Interviewer: The target is a glycan binding protein Y3-like domain-containing protein from Pleosporineae: MRVYSLISIAHAVSMVQAGCYVASTGLYGQSMKGADAAADDFCDDGLAGYFTEGQTKYRCFQLPNNKVEFWVGWTGSGGLSLKIDDCKKRLKDEINECSFGGESAVADWYFRVDPNWGEC

The starting nanobody, numbered sequentially along its chain, is: QVQLVESGGGLVQAGGSLRLSCAASGRITIIFAMGWFRQAPGKEREFVAAIRRFGGETYYADSVKGRFTISRDNAKNTVYLQMNSLKPEDTAVYYCAARGTSSKEVSASEFDYWGQGTQVTVSS

Modelled complex:
């Protein structure tokens, strides 16, 4: 199913796949603002930028009792660079739209942000 | 639309090994995970193993942990199931499956695309 529990995405791009996790103990809660700021820091520090074909980059933001994990992947042909502002926008969209975390694919780019209990 | 093609099934003696392959084609950019299910005659289809396309997380049914290994070759869009220490109870049709929706679940209902299946027979 292309839309997660909410079908109201009025103008979903035909190539966009997005979805929120619904059965998780990894709720952002009060960590959402920290996760949002971590997306900025990570995208400024190499989570964006150049990707080889099929490369996935990973970052983990440590909180006192939980963590927020970030993935960015390039699924298209050859190498390509992800602009810092696009990195920030897409990861923040995952954070702000999906309280339990989520993952999406946009124009051959993969984005995942996932809050969970435990340590990095 | 995604197409999945399995290969590598066959007849093997108990204790032996087989390696299954599943090649994906079509709109593979929408695939978040791929995996294997199996169905023995008279039984319900059961989960065997799965691997996330990105990040490489793997999941195994308890009955196969330590004996089976799932892996992915991103360049070939192919998932492999290395089956070692095979037992007669591993005899089944093995199905490759792929999921295009976000989920942390591994039940068959979460998988959108299915291969035709490949027979694995383990003799005593």
């Amino acid at each position: 199913m292309r839309v997660y529990s909410l079908i109201s995405i009025a103008h979903a791009v035909s190539m966009v796949q997005a979805g929120c996790y619904v059965a998780s103990t990894g709720l952002y809660g009060q960590s959402m603002k920290g996760a949002d700021a971590a997306a900025d820091d990570f995208c400024d520090d190499g989570l964006a930028g150049y990707f080889t074909e099929g490369q996935t980059k990973y970052r983990c933001f440590q909180l006192p009792n939980n963590k927020v994990e970030f993935w960015v992947g390039w699924t298209g042909s050859g190498g390509l660079s992800l602009k810092i502002d696009d990195c920030k926008k897409r990861l923040k969209d995952e954070i702000n739209e999906c309280s339990f975390g989520g993952e999406s694919a946009v124009a051959d780019w993969y984005f995942r942000v996932d809050p969970n209990w435990g340590e990095c | 639309q995604v197409q999945l093609v399995e290969s590598g099934g066959g007849l093997v003696q108990a204790g032996g090994s087989l390696r299954l392959s599943c090649a994906a084609s079509g709109r593979i950019t929408i695939i978040f995970a791929m995996g294997w299910f199996r169905q023995a005659p008279g039984k319900e289809r059961e989960f065997v193993a799965a691997i996330r396309r990105f990040g490489g997380e793997t999941y195994y049914a308890d009955s196969v942990k330590g004996r089976f290994t799932i892996s992915r070759d991103n360049a070939k869009n192919t998932v492999y199931l290395q089956m070692n220490s095979l037992k007669p109870e591993d005899t089944a049709v093995y199905y490759c499956a792929a999921r295009g929706t976000s989920s942390k679940e591994v039940s068959a209902s979460e998988f959108d695309y299915w291969g035709q299946g490949t027979q694995v027979t383990v003799s005593s």

All structures and binding changes here are computed, with no confirmation by measurement.

What comes of swapping the binder's F to I at position 32, F to Y at position 54 and E to K at position 57?

Designer: The variant is a far poorer predicted binder, with no reliable placement. Originally, binder F32 rests against target Q17, E103, S104 and Y110, binder F54 meets target T75 and Y110, and binder E57 forms a salt bridge with target R112. Lysine might repel that arginine, but the swaps' effects can't be separated.

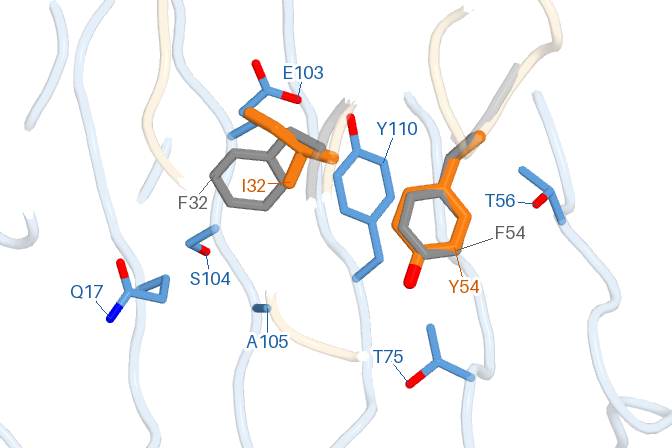
Swaps to I32 and Y54 are overlaid on the earlier pose near target Q17, T75 and Y110, with old side chains gray, new ones orange and target residues blue. Throughout, dashed lines are the polar contacts of just the one model drawn; the text goes by what most predictions agree on, which may be fewer bonds.

Interviewer: What about R to F at position 52, F to Q at position 54 and G to F at position 55?

Designer: The calculation strongly disfavors them, leaving the pose uncertain. Phenylalanine cannot reproduce binder R52's salt bridge to target E103, and may crowd position 55, where glycine grazes target T56 and W71. No single swap can be blamed.

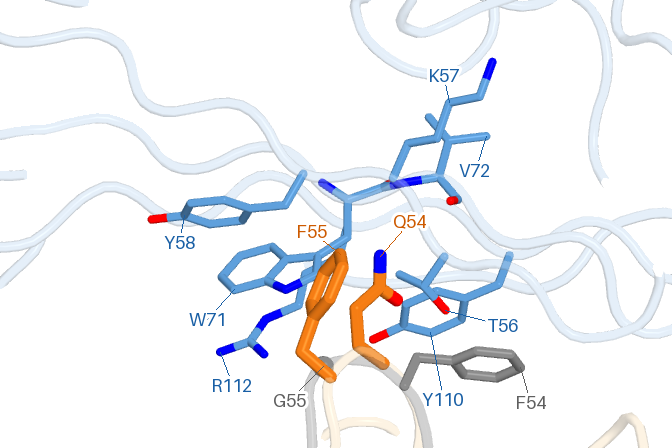
Swaps to Q54 and F55 are overlaid on the earlier pose near target T56, W71 and Y110.

Interviewer: And F to H at position 54?

Designer: The modelled interface improves greatly, making this the running best. In the CDR2 loop, histidine keeps phenylalanine's contact with target Y110, leaves T75 for T56 and G73, and hydrogen-bonds to T56. A smaller, polar ring seems to suit that hydroxyl. In CDR3, binder R99 gains a salt bridge to target E103, binder S103 gains a backbone hydrogen bond to that same glutamate, and binder K104 settles against target D114.

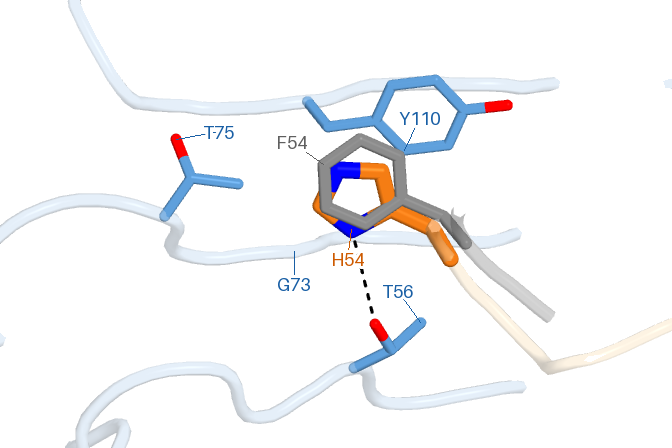
The swap to H54 appears with target T56, G73, T75 and Y110.

Interviewer: With H54 carried forward, what does S to T at position 102 do?

Designer: Its predicted effect is strongly negative. Binder S102 hydrogen-bonds to the backbone of target G19 and E103; threonine keeps only the G19 bond while pressing against target Y21 and E103. The contacts just gained by binder R99, S103 and K104 disappear, suggesting that the extra methyl displaces CDR3.

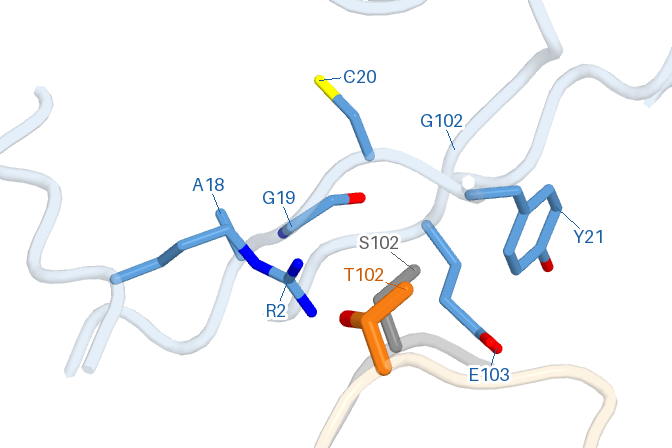
The swap to T102 appears with target G19, Y21 and E103.

Interviewer: How about R to G at position 52?

Designer: That gives a much poorer predicted binder, with no dependable pose. Glycine removes the side chain that pairs with target E103 and lies against target R112. Those contacts apparently outweigh any repulsion between the arginines.

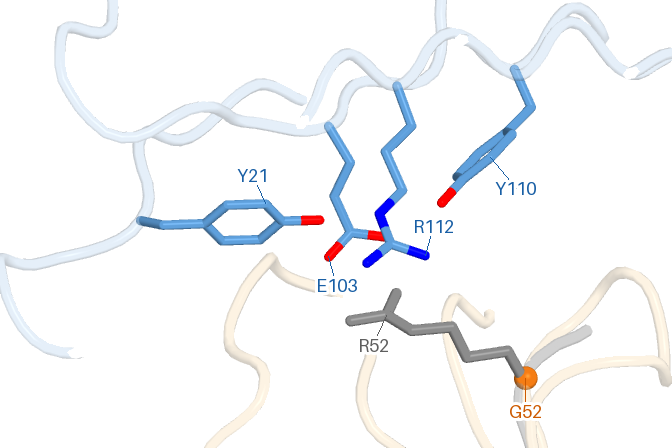
The swap to G52 is overlaid on the earlier pose near target E103 and R112.

Interviewer: Take F to G at position 32, G to D at position 55 and G to I at position 100.

Designer: The combination is heavily disfavored by the calculation, and its placement is unresolved. Losing binder F32's ring, which spans target Q17, E103, S104, A105 and Y110, is a plausible cause. However, the glycine swaps could also matter, with binder G55 near target W71 and binder G100's backbone bonded to target Q17.

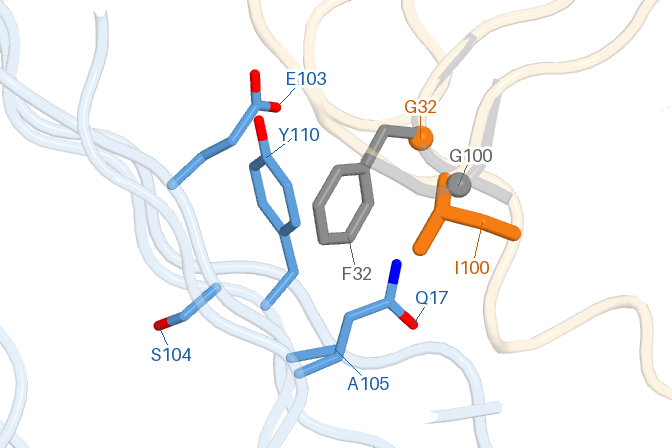
Swaps to G32 and I100 are overlaid on the earlier pose near target Q17 and Y110.

Interviewer: What follows from R to H at position 99?

Designer: The modelled interface deteriorates sharply. Histidine, shorter and mostly uncharged, loses arginine's salt bridge to target E103 and finds no lasting partner. Binder S103's hydrogen bond and K104's packing against target D114 also go, so the bridge may steady the loop.

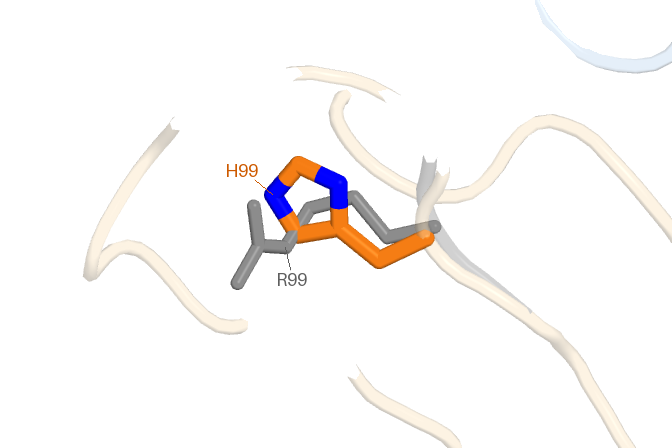
The swap to H99 is shown with the old binder overlaid on the new pose.

Interviewer: And E to H at position 105?

Designer: It is a poorer predicted binder. Glutamate only brushes target S24, and histidine makes no consistent contact. Binder F32 also loses touch with target Q17, but the local contacts don't explain why.

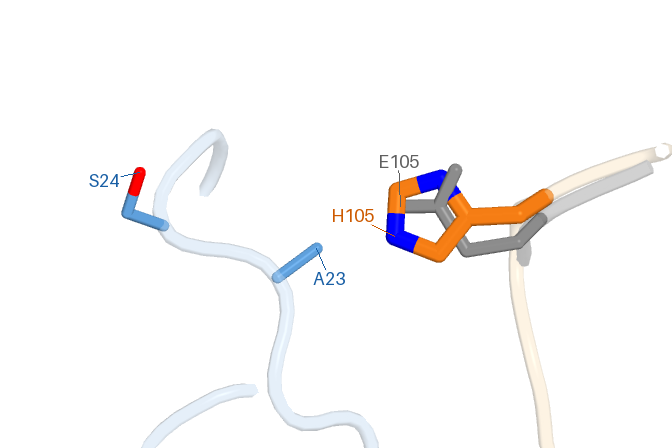
The swap to H105 appears with target A23 and S24.

Interviewer: What about F to H at position 32, E to Y at position 57 and S to H at position 102?

Designer: The predicted effect is very negative, and no trustworthy pose emerges. The swaps make binder F32's ring more polar, remove the charge paired with target R112, and add bulk beside target G19. Any of these could contribute.

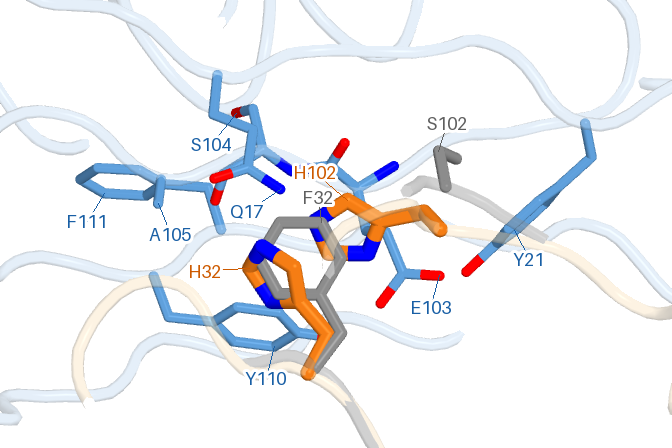
Swaps to H32 and H102 are overlaid on the earlier pose near target Y21, E103 and Y110.

Interviewer: How does S to T at position 103 fare?

Designer: The calculation disfavors it. Binder S103's backbone hydrogen bond to target E103 gives way to glancing contact with target Y21 and E103, and binder K104 loses its packing against target D114. Threonine's branching may shift the backbone.

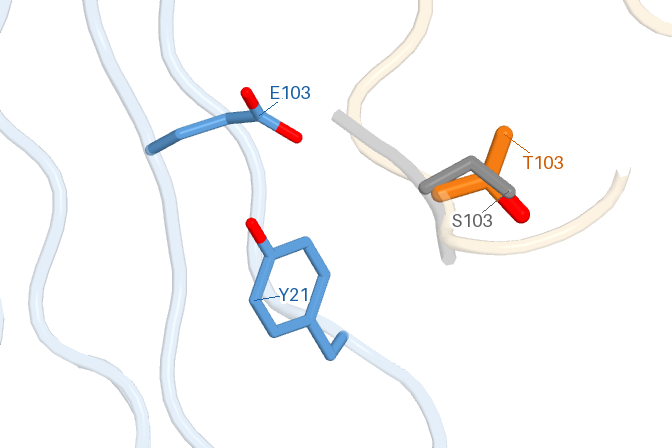
The swap to T103 appears with target Y21 and E103.

Interviewer: Consider R to W at position 52, H to R at position 54 and S to R at position 102.

Designer: This is a far poorer predicted binder that cannot be placed reliably. It gives up binder R52's charge beside target E103 and binder H54's ring beside target T56, and may overfill the space by target G19. Each swap's share is unknown.

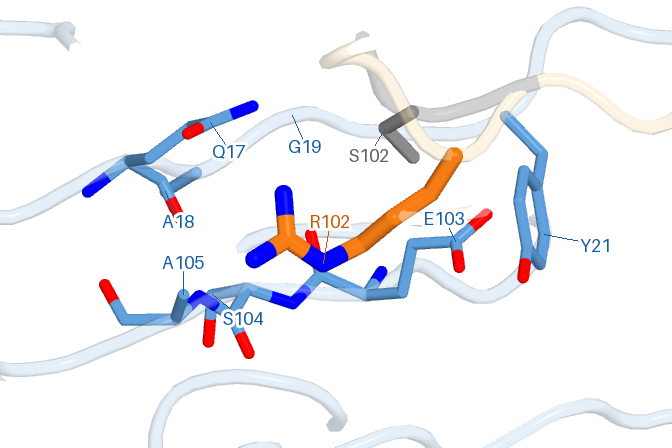
The swap to R102 is overlaid on the earlier pose near target G19, Y21 and E103.

Interviewer: And R to K at position 52?

Designer: The modelled interface deteriorates greatly. Lysine keeps the salt bridge to target E103 and stays near target R112's positive charge, but no longer lies against that residue. Binder R99 and S103 lose their bonds to target E103, as does binder G100 to target Q17. Arginine's flat guanidinium group seems to matter beyond its charge.

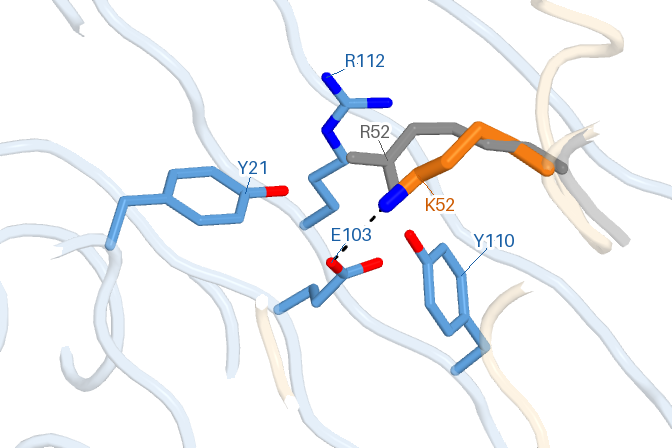
The swap to K52 appears with target E103 and R112.

Interviewer: What does G to V at position 100 do?

Designer: It yields a better predicted binder, which becomes the running best. The backbone hydrogen bond to target Q17 persists, while binder T29, in CDR1, gains contact with target T75 and a hydrogen bond to target D108. Valine's own contacts don't explain the gain; it may help position the loops.

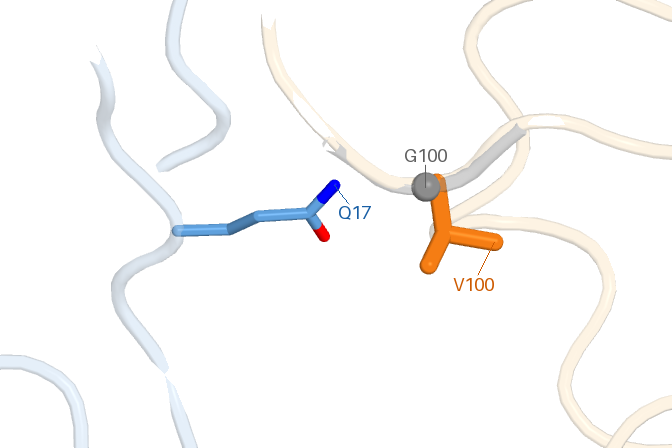
The swap to V100 appears with target Q17.

Interviewer: With H54 and V100 in place, what about R to L at position 53?

Designer: The predicted effect is about neutral, so the running best stands. Leucine loses arginine's contact with target T75, and binder H54 stops packing against target T56. Neither contact appears essential here.

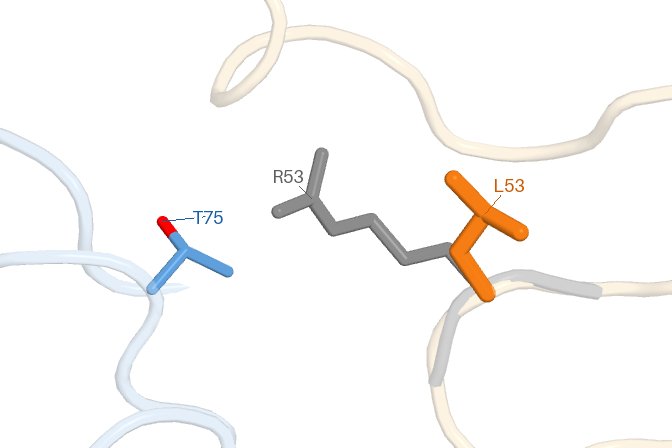
The swap to L53 appears with target T75.

Interviewer: Take T to A at position 29, S to A at position 102 and S to G at position 107.

Designer: The calculation favors this variant, and it becomes the running best. Binder A29 rests against target D108, giving up threonine's hydrogen bond there and its contact with target T75. Binder A102 loses serine's hydrogen bond to target G19 but nestles against G19, Y21 and E103, suggesting that smallness matters more than the hydroxyl. Binder position 107 has no stable contact before or after. No swap earns the credit alone.

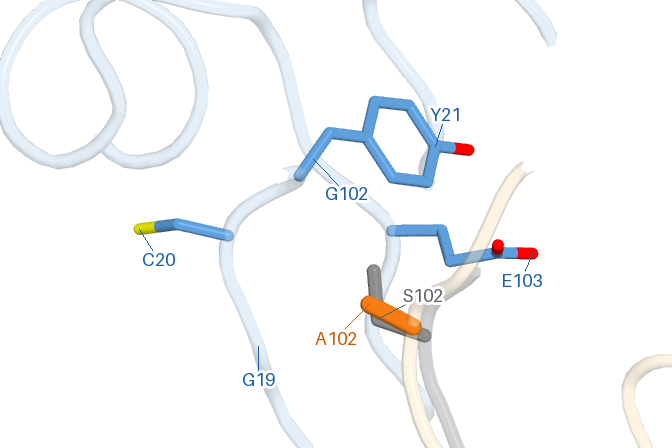
The swap to A102 appears with target G19, Y21 and E103.

Interviewer: Which design is best overall?

Designer: The one carrying A29, H54, V100, A102 and G107, a far better predicted binder than the start, with a confidently modelled interface: QVQLVESGGGLVQAGGSLRLSCAASGRIAIIFAMGWFRQAPGKEREFVAAIRRHGGETYYADSVKGRFTISRDNAKNTVYLQMNSLKPEDTAVYYCAARVTASKEVGASEFDYWGQGTQVTVSS

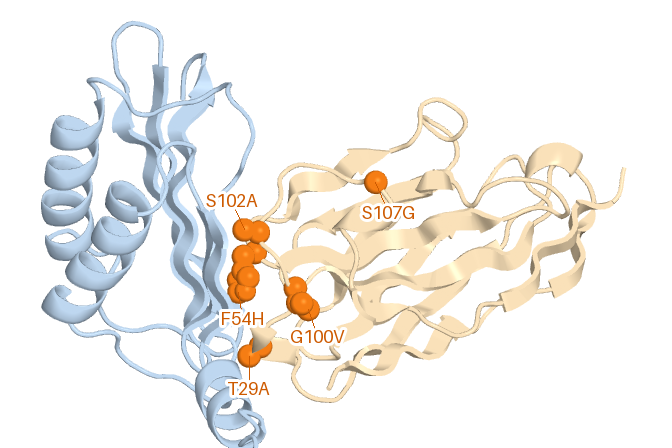
The final complex shows the target in pale blue and the binder in pale orange, with side chains changed from the start as orange spheres.

Interviewer: What does this target want from a binder?

Designer: The predictions favor surrounding target E103 with binder arginines at positions 52 and 99 and the backbone of binder S103. They prefer histidine to phenylalanine at position 54, beside target T56 and Y110, valine to glycine at position 100, and a small residue, alanine or serine, at position 102 against target G19.

The favored designs also keep binder F32's broad aromatic contact and the salt bridges from binder E57 and K104 to target R112 and D114, respectively, though no variant isolates those residues.

The predictions argue against threonine at binder position 102 or 103, histidine at 99 or 105, and replacing R52, even with equally charged lysine.